Design review: a three-helix minibinder against the copper chaperone PCu(A)C

The target is the copper chaperone PCu(A)C from Oceanibaculum, and the sequence used here may be one domain of it. Proteins of this family help supply copper to cytochrome c oxidase.

Target sequence: MSVARTEQEGRLTSASPSTTTKGSPTLDGARPGWRRLGQVIRVLVAAGSFNLLADLESVYADAPPLSLGDQVQVENAYATSGPAASSTEVRFRLVNDSGTTVVLLGVSSRIAKNSRLVARIGALDTTELQSISVPAGEVLDLTTSHLWYELSPLRNKLEAGDAFELELNLVNSRVMTDVHVH

The site is a patch of strands and the loops joining them. Its nonpolar part includes Ala119, Ile121, Leu129, Ile132, Leu140 and Leu147. Around this lie polar and charged groups: Asp125, Thr127 and Glu128 on one side, Ser131, Ser133 and Glu138 on another, and the loop residues Thr144, Ser145 and His146. A binder here has to cover greasy surface and also satisfy a polar rim.

The binder is a 71-residue minibinder.

Starting binder sequence: MEKISEERRRELKRLARRIARLAPKDDKEGKDALYIARAFLRDSDDAEPGERIIAFIEEYLYELYEERRRR

Structure prediction before any mutation:
């Protein structure tokens, strides 16, 4: 009989991390190989779980709505000129006037096959990032930043004065903007 | 690819909090450093980019310290 109480201590050492088992392992185990993307989606889905049904009705019933459009805006988008098969640097301001953190997952355009987010972390040192979080009320200003989007390879050359359309992929929406080539 | 240790990840979090506290409000490099740190902490486990980001942030904080010492 006393062994059962001792088992509580001895076995509870392996189960003593109750805070660990309740809060952590299940959530960690629920994050598969795409878990960074799944984590972002889960956060927004959890916050909008009851809104999911309303969102489905909105999508089917209405004209194309501005998703976060009147609360999230893109300004001053421009790109560098360059020959076909090369790359362009795309910069813009993302204004988050919403009440929530906005996650920019990436950008795309018909002018290039791929895009990536680049950060300069030294005079000759760059690294690639996957996404950017822009907290509520903040402005991400890539026009004066050590970060930019690189679109490559260009399908056609870009000359100063050209324009093209850019799609910003946010977690719950897409924002379109015109980009002016300098 | 080698994964960044939990200890080094906590160090990056601590460094990011120091930038948030110490950097001048309108300092663009400080804002960029925060964006870069947050992005890495959310999306990556890779040790090599993580250590390069830590080094970048440490250099930024060192330059802030030197600037304040001269004032």
């Amino acid at each position: 009989m006393s062994v059962a109480r001792t088992e509580q201590e001895g076995r509870l050492t392996s189960a003593s991390p109750s805070t660990t088992t309740k809060g952590s392992p299940t959530l960690d185990g629920a994050r598969p190989g795409w878990r960074r993307l799944g984590q972002v989606i889960r956060v927004l889905v959890a916050a909008g779980s009851f809104n999911l049904l309303a969102d489905l009705e909105s999508v089917y019933a209405d004209a194309p709505p501005l998703s976060l459009g009147d609360q999230v805006q893109v300004e001053n988008a421009y790109a560098t000129s360059g020959p076909a098969a090369s790359s362009t640097e795309v910069r813009f301001r993302l204004v988050n006037d919403s009440g929530t953190t906005v996650v920019l997952l990436g950008v795309s355009s018909r002018i290039a096959k791929n895009s990536r987010l680049v950060a300069r972390i030294g005079a000759l040192d760059t690294t690639e990032l996957q996404s950017i979080s822009v907290p509520a009320g903040e402005v991400l200003d890539l026009t004066t930043s050590h970060l930019w989007y690189e679109l490559s390879p260009l399908r056609n050359k870009l000359e100063a004065g050209d324009a093209f359309e850019l799609e910003l992929n946010l977690v719950n929406s897409r924002v379109m903007t015109d980009v002016h080539v300098h | 690819m080698e994964k960044i240790s939990e200890e080094r990840r906590r160090e990056l979090k601590r460094l990011a909090r120091r930038i948030a506290r110490l950097a001048p409000k309108d300092d663009k490099e400080g804002k960029d450093a925060l964006y870069i740190a947050r992005a890495f902490l959310r999306d990556s486990d890779d040790a090599e980019p993580g250590e390069r980001i830590i080094a970048f942030i440490e250099e930024y904080l060192y330059e802030l310290y030197e600037e304040r010492r001269r004032r």

Its second helix supplies most of the interface. Ile36 sits on the target's Ala119, Ile121, Leu129 and Leu147, while Tyr35 covers Ile132 and Leu140 and hydrogen-bonds to Glu138 and the backbone of Val139. Ala39 touches Leu129. Lys28 and Asp32 reach the 144–147 stretch, and Arg42 and Asp43 hydrogen-bond around Ser131. From the third helix, Arg52 forms a salt bridge with Asp125, and Phe56 rests on Ile121.

All the structures here are models, and whether each change helps or hurts binding is likewise a computed prediction that no experiment has checked. Each mutant is compared with the baseline, meaning the best design at that point.

The first mutant, Arg38→His/Arg42→Ala, is predicted to bind much worse than the baseline. In the baseline, the binder's Arg42 hydrogen-bonds to the target's Ser131 and Ser133, while Arg38 only grazes Pro135. The model cannot place the mutant reliably, so its new contacts are unknown. Alanine has no polar group with which to replace the arginine's hydrogen bonds, which probably contributes, though the two mutations are not separated. The baseline stays.

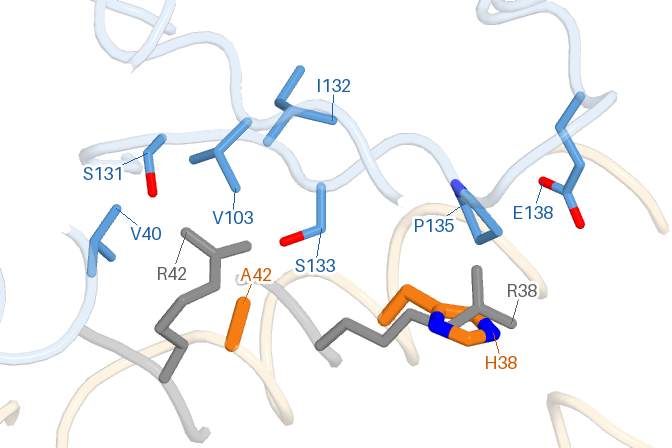
Arg38→His and Arg42→Ala on the binder, old side chains in gray and new ones in orange, with target residues including Ser131, Ser133, Pro135 and Glu138 in blue. Only one of the repeated predictions is pictured each time, with dashes for its possible hydrogen bonds; the text follows the consensus of the predictions, so the two can differ.

Tyr35→Trp/Ala39→Pro, in the middle of helix 2, also underperforms in silico by a wide margin. Tyr35 combines packing on the target's Ile132 and Leu140 with hydrogen bonds to Glu138 and the Val139 backbone; Ala39 lies against Leu129. No dependable placement emerges for the mutant. Proline tends to disrupt the interior of a helix, so it may disturb the surface that helix 2 presents, but the tryptophan could also be at fault. Neither mutation is kept.

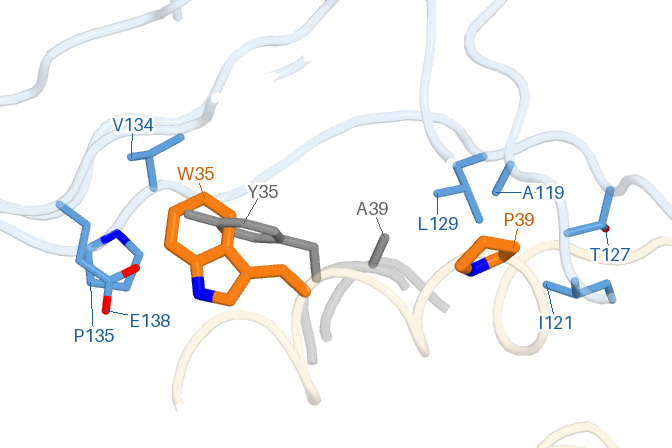
Tyr35→Trp and Ala39→Pro on the binder, near target residues including Leu129, Ile132's neighbor Val134, Pro135 and Glu138.

With Arg42→Ala/Asp43→Asn, predicted binding is greatly reduced. Here the mutant can be placed, in a somewhat shifted pose. Asn43 retains everything Asp43 had: packing on the target's Gln130 and hydrogen bonds to Ser131 and its backbone. Ala42 has no lasting contact, whereas Arg42 bonded to Ser131 and Ser133. The binder's Phe56 gains contact with His146, without rescuing the prediction. The visible loss is at position 42, although the removal of Asp43's charge may matter too. The baseline is unchanged.

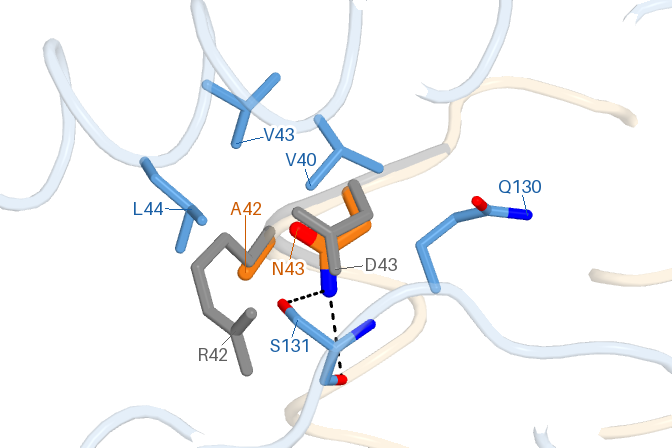
Arg42→Ala and Asp43→Asn on the binder, with target residues Val40, Val43, Leu44, Gln130 and Ser131.

Ala39→Gly/Arg42→Gly comes out far behind in the prediction. The baseline's Ala39 packs on the target's Leu129, and Arg42 makes its serine hydrogen bonds one helical turn along. Glycine offers no side chain at either place and also loosens helices, so lost contacts and a less stable helix are both plausible causes. The mutant's pose is too uncertain to choose between them, and the baseline carries on.

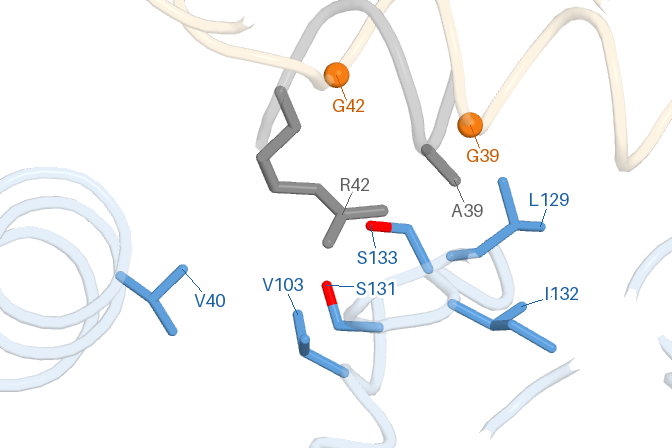
Ala39→Gly and Arg42→Gly on the binder, near target residues Leu129, Ser131, Ile132 and Ser133.

Ile36→Val/Asp43→Asn is much less likely to bind, by the model. Ile36 is the binder's broadest nonpolar contact, touching the target's Ala119, Ile121, Leu129 and Leu147. Valine is also nonpolar but smaller, so it may fill this pocket less well. Asp43, which bonds to Ser131, changes at the same time, and the mutant's interface is not resolved well enough to divide the blame. Both mutations are dropped.

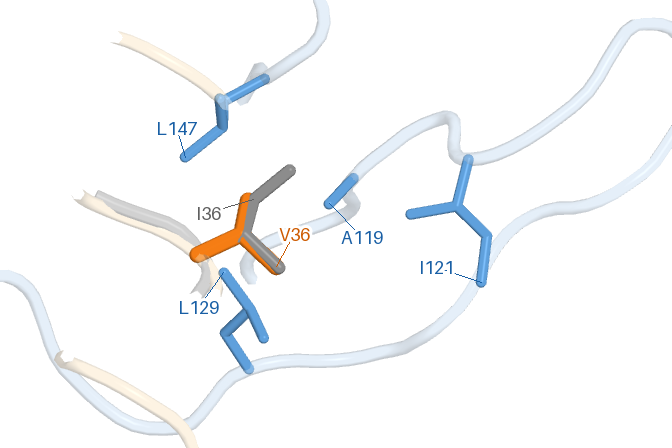
Ile36→Val on the binder, facing target residues Ala119, Ile121, Leu129 and Leu147.

Ile36→Tyr/Ile53→Val is again predicted to bind far worse. At position 36 the side chain now becomes larger and gains a hydroxyl, in a place where the baseline's isoleucine meets only nonpolar target side chains. A poor fit in size or polarity is a reasonable inference. Ile53, on helix 3, makes only marginal contact with Ile121 and Thr127, so its trimming looks less important, but that is not tested alone. The predicted pose is unreliable, and the baseline remains.

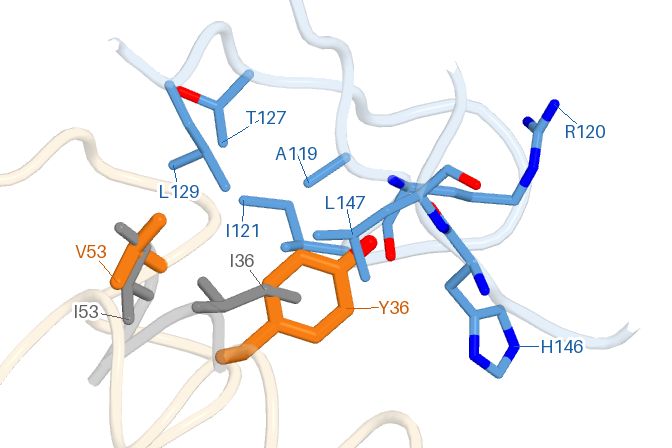
Ile36→Tyr and Ile53→Val on the binder, with target residues including Ala119, Ile121, Thr127, Leu129 and Leu147.

Asp32→Glu/Ile53→Leu leaves predicted binding sharply reduced. Asp32 hydrogen-bonds to the target's Ser145 and to the backbone of His146, and packs along Ser145, His146 and Leu147. Glutamate keeps the negative charge but is longer, so it may not suit the same close arrangement. Ile53→Leu is a mild change at the edge of the interface. Without a trustworthy pose, the role of each mutation stays open, and neither is adopted.

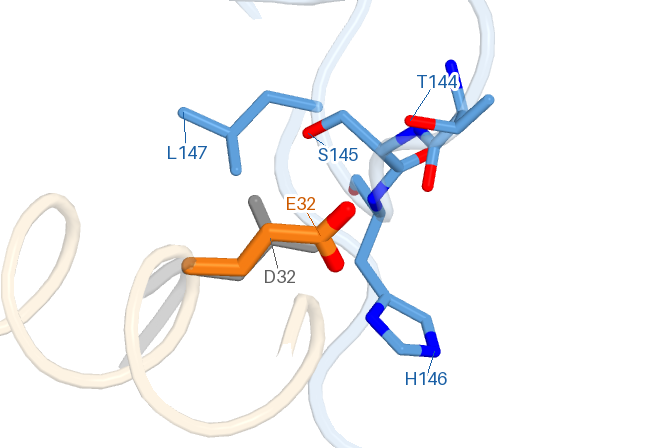
Asp32→Glu on the binder, beside target residues Thr144, Ser145, His146 and Leu147.

Arg42→Leu/Phe56→Leu falls far short of the baseline in the prediction. Leu42 has only slight contact with the target's Leu52, Val103, Ser131 and Ser133, and cannot form Arg42's hydrogen bonds. Leu56 still packs on Ile121, as Phe56 did. The pose shifts: the binder's Arg38 gains a salt bridge with Glu138 and packing on Pro135, but Ile36 loses Leu129. The exchange of polar bonds for weak nonpolar contact at position 42 fits the result, without excluding a cost from the lost aromatic ring at 56.

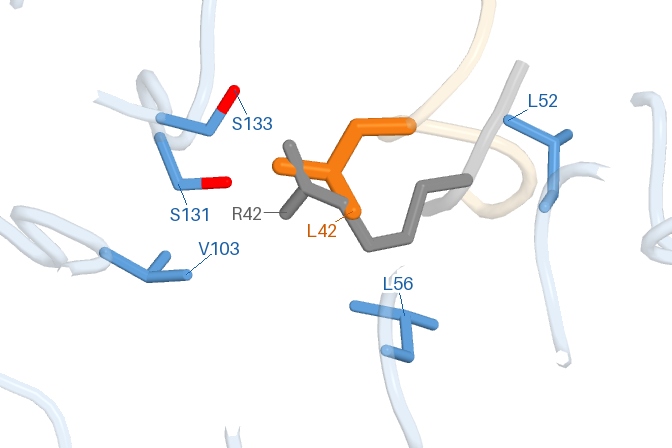
Arg42→Leu on the binder, with target residues Leu52, Leu56, Val103, Ser131 and Ser133.

Tyr35→Ile/Arg52→Tyr is another mutant with much poorer predicted binding. Isoleucine can still pack but cannot hydrogen-bond to the target's Glu138 or the Val139 backbone as Tyr35 does. On helix 3, Arg52 forms a salt bridge with Asp125 and a hydrogen bond to the backbone of Thr126; tyrosine lacks the positive charge for that salt bridge. Either loss could be costly, and the uncertain pose does not show which dominates. The baseline keeps both original residues.

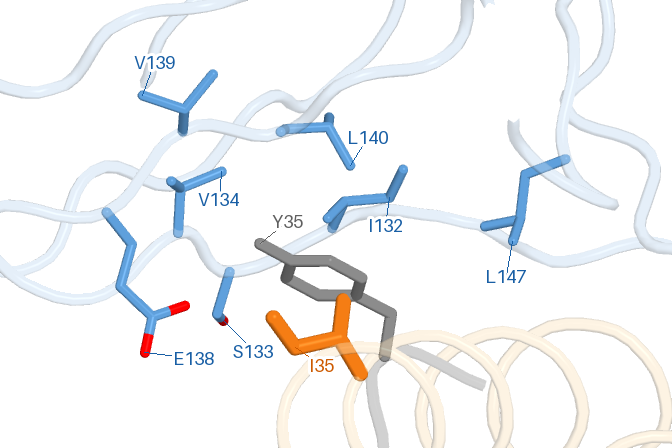
Tyr35→Ile on the binder, near target residues including Ile132, Glu138, Val139 and Leu140.

Lys25→Pro/Ala39→Ser gives improved predicted binding, and both mutations enter the baseline. Residue 25, in the loop before helix 2, has no steady target contact before or after. Ser39 keeps Ala39's packing on the target's Leu129 and adds a hydrogen bond to the backbone of Ser131. A small side chain with a hydroxyl appears to suit this spot, which borders both nonpolar and polar surface. The proline may also help by stiffening the loop, but the contacts cannot show that. The pose shifts, and Tyr35 now packs on Ile132 and Leu140 without its earlier hydrogen bonds.

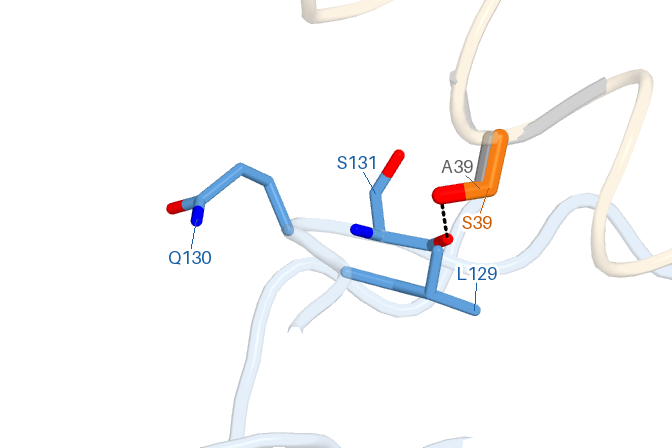
Ala39→Ser on the binder, with target residues Leu129, Gln130 and Ser131.

Arg21→Tyr/Tyr35→Met is predicted to bind much worse than this new baseline. Residue 21, on helix 1, lacks steady target contact in either form. Met35 packs on the target's Ile132 and Leu140, exactly the pair that Tyr35 covers. The listed contacts therefore do not explain the drop. Loss of the aromatic ring is one possibility, and the shifted pose another. The baseline is retained.

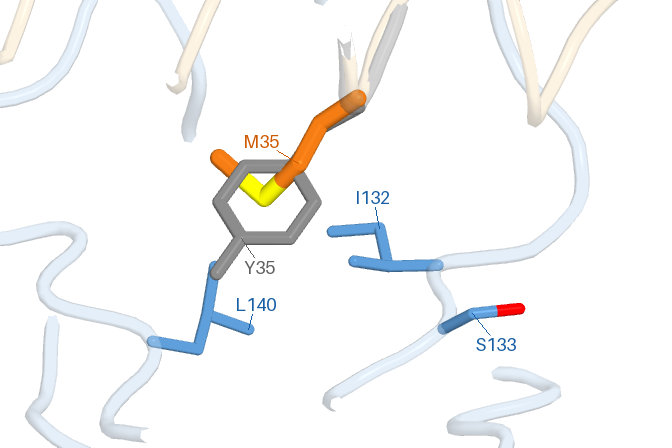
Tyr35→Met on the binder, with target residues Ile132, Ser133 and Leu140.

Lys28→Gln/Pro49→Gln outperforms the baseline in silico, and both mutations are carried forward. Gln28 keeps Lys28's hydrogen bond to the target's Thr144 and extends its packing to Ser145. Pro49, at the start of helix 3, had only a marginal contact with Thr127; Gln49 hydrogen-bonds to Thr127 and to the backbone of Glu128. Glutamine's polar, uncharged side chain seems well matched to these polar neighbors. The gain at 49 is the more visible, but the mutations are not scored separately.

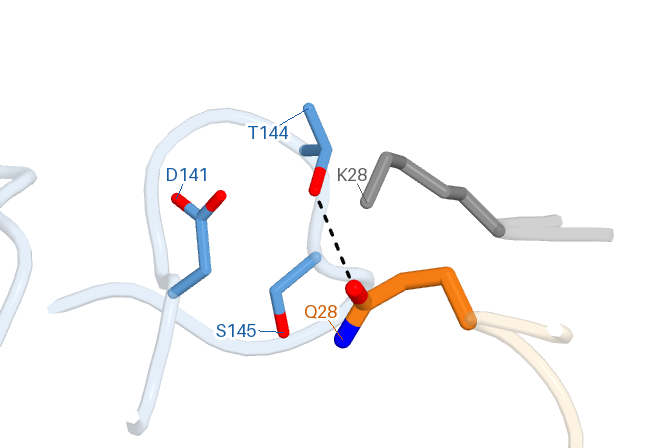
Lys28→Gln on the binder, beside target residues Asp141, Thr144 and Ser145.

For Lys13→Ala/Leu41→Glu, predicted binding is essentially unchanged. Neither position has a steady target contact before or after, which fits a neutral result even though both mutations alter charge. The pose moves a little and the binder's Ile36 loses its packing on Ile121, with no clear penalty overall. With no gain to justify them, these mutations are not adopted.

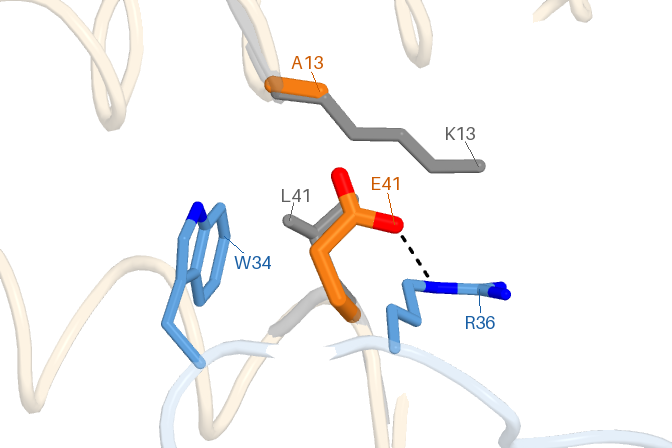
Lys13→Ala and Leu41→Glu on the binder, with target residues Trp34 and Arg36.

Arg38→Glu/Ser39→Met comes out far behind the baseline in the prediction. Met39 packs widely, on the target's Leu117, Leu129, Ser131, Ile132 and Leu147, but Ser39's hydrogen bond to the Ser131 backbone is gone. Glu38 only brushes Ser133. Elsewhere Arg42 gains hydrogen bonds to Ser133 and the Ser131 backbone while losing Val103, and Asp32 loses Leu147. More nonpolar contact thus does not bring better predicted binding; the larger side chain may force an unfavorable shift, though the charge reversal at 38 could contribute.

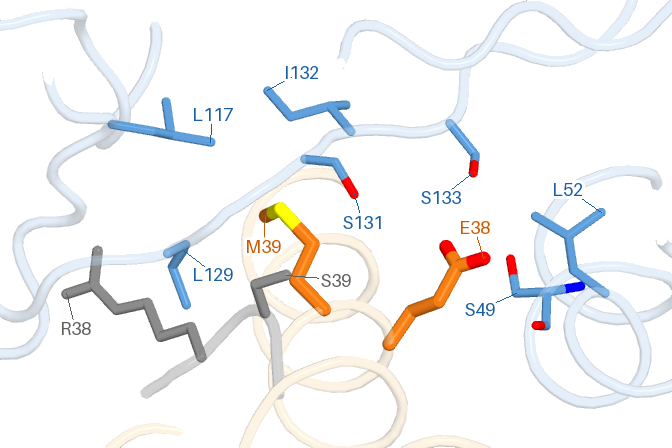
Arg38→Glu and Ser39→Met on the binder, with target residues including Leu117, Leu129, Ser131, Ile132 and Ser133.

Glu29→Val/Asp32→Trp is predicted to bind worse than the baseline. Trp32 packs on the target's Thr144, Ser145 and His146, but Asp32's hydrogen bonds to Ser145, His146 and the His146 backbone disappear. Val29 gives up Glu29's packing on His146, and Gln28 loses its contacts with Thr144 and Ser145. Tyr35 and Arg42 gain hydrogen bonds to Glu138 and Ser133, apparently too little to compensate. Bulk in place of a small acid seems a poor trade here, with some doubt because position 29 changes too.

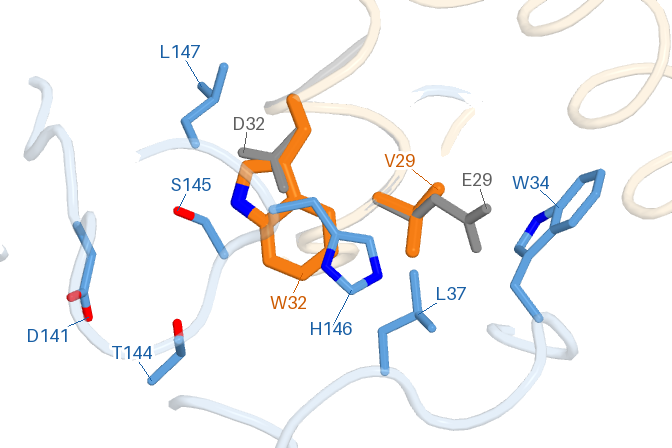
Glu29→Val and Asp32→Trp on the binder, with target residues including Trp34, Thr144, Ser145, His146 and Leu147.

The best design overall is the baseline carrying Lys25→Pro, Lys28→Gln, Ala39→Ser and Pro49→Gln. Its predicted binding is much better than the starting binder's, and its modelled interface is confident.

Final binder sequence: MEKISEERRRELKRLARRIARLAPPDDQEGKDALYIARSFLRDSDDAEQGERIIAFIEEYLYELYEERRRR

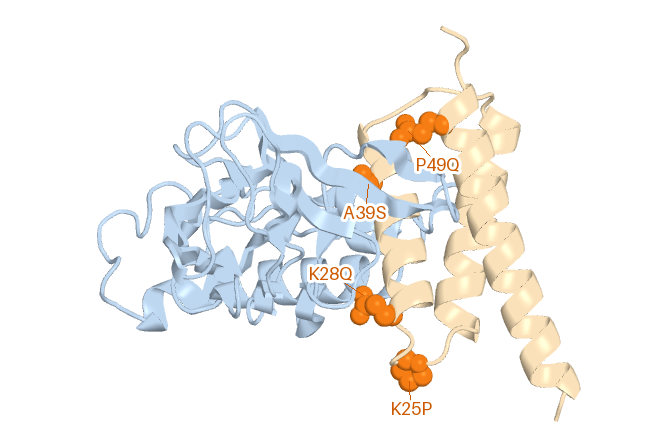
The whole final complex, with the target in pale blue, the binder in pale orange, and the side chains that differ from the start as orange spheres.

What the predictions favor is a nonpolar center framed by well-placed polar groups. At position 36, isoleucine suits the pocket of Ala119, Ile121, Leu129 and Leu147; the mutants with smaller valine or larger tyrosine both do far worse, each alongside a second mutation. Tyrosine is the safest choice at 35, since tryptophan, isoleucine and methionine all appear in much weaker mutants. Position 39 favors a small side chain that can hydrogen-bond, such as serine, over glycine, proline or bulky methionine.

Around the rim, aspartate at 32 is worth keeping for the Ser145–His146 stretch, and glutamine works at 28 beside Thr144 and at 49 beside Thr127 and Glu128. Arginine at 52 pairs with Asp125. Arginine at 42 also merits keeping: every mutant with alanine, glycine or leucine there is much worse, although in the final model it packs on Val103 rather than bonding to the serines. Asp43 holds Ser131, but asparagine can make the same contacts, so the need for its charge is unsettled. The main things to avoid are helix-disturbing residues in the middle of helix 2 and added bulk that costs hydrogen bonds. Because the mutations were made in pairs, all of these preferences are best read as likely, not proven, for single positions.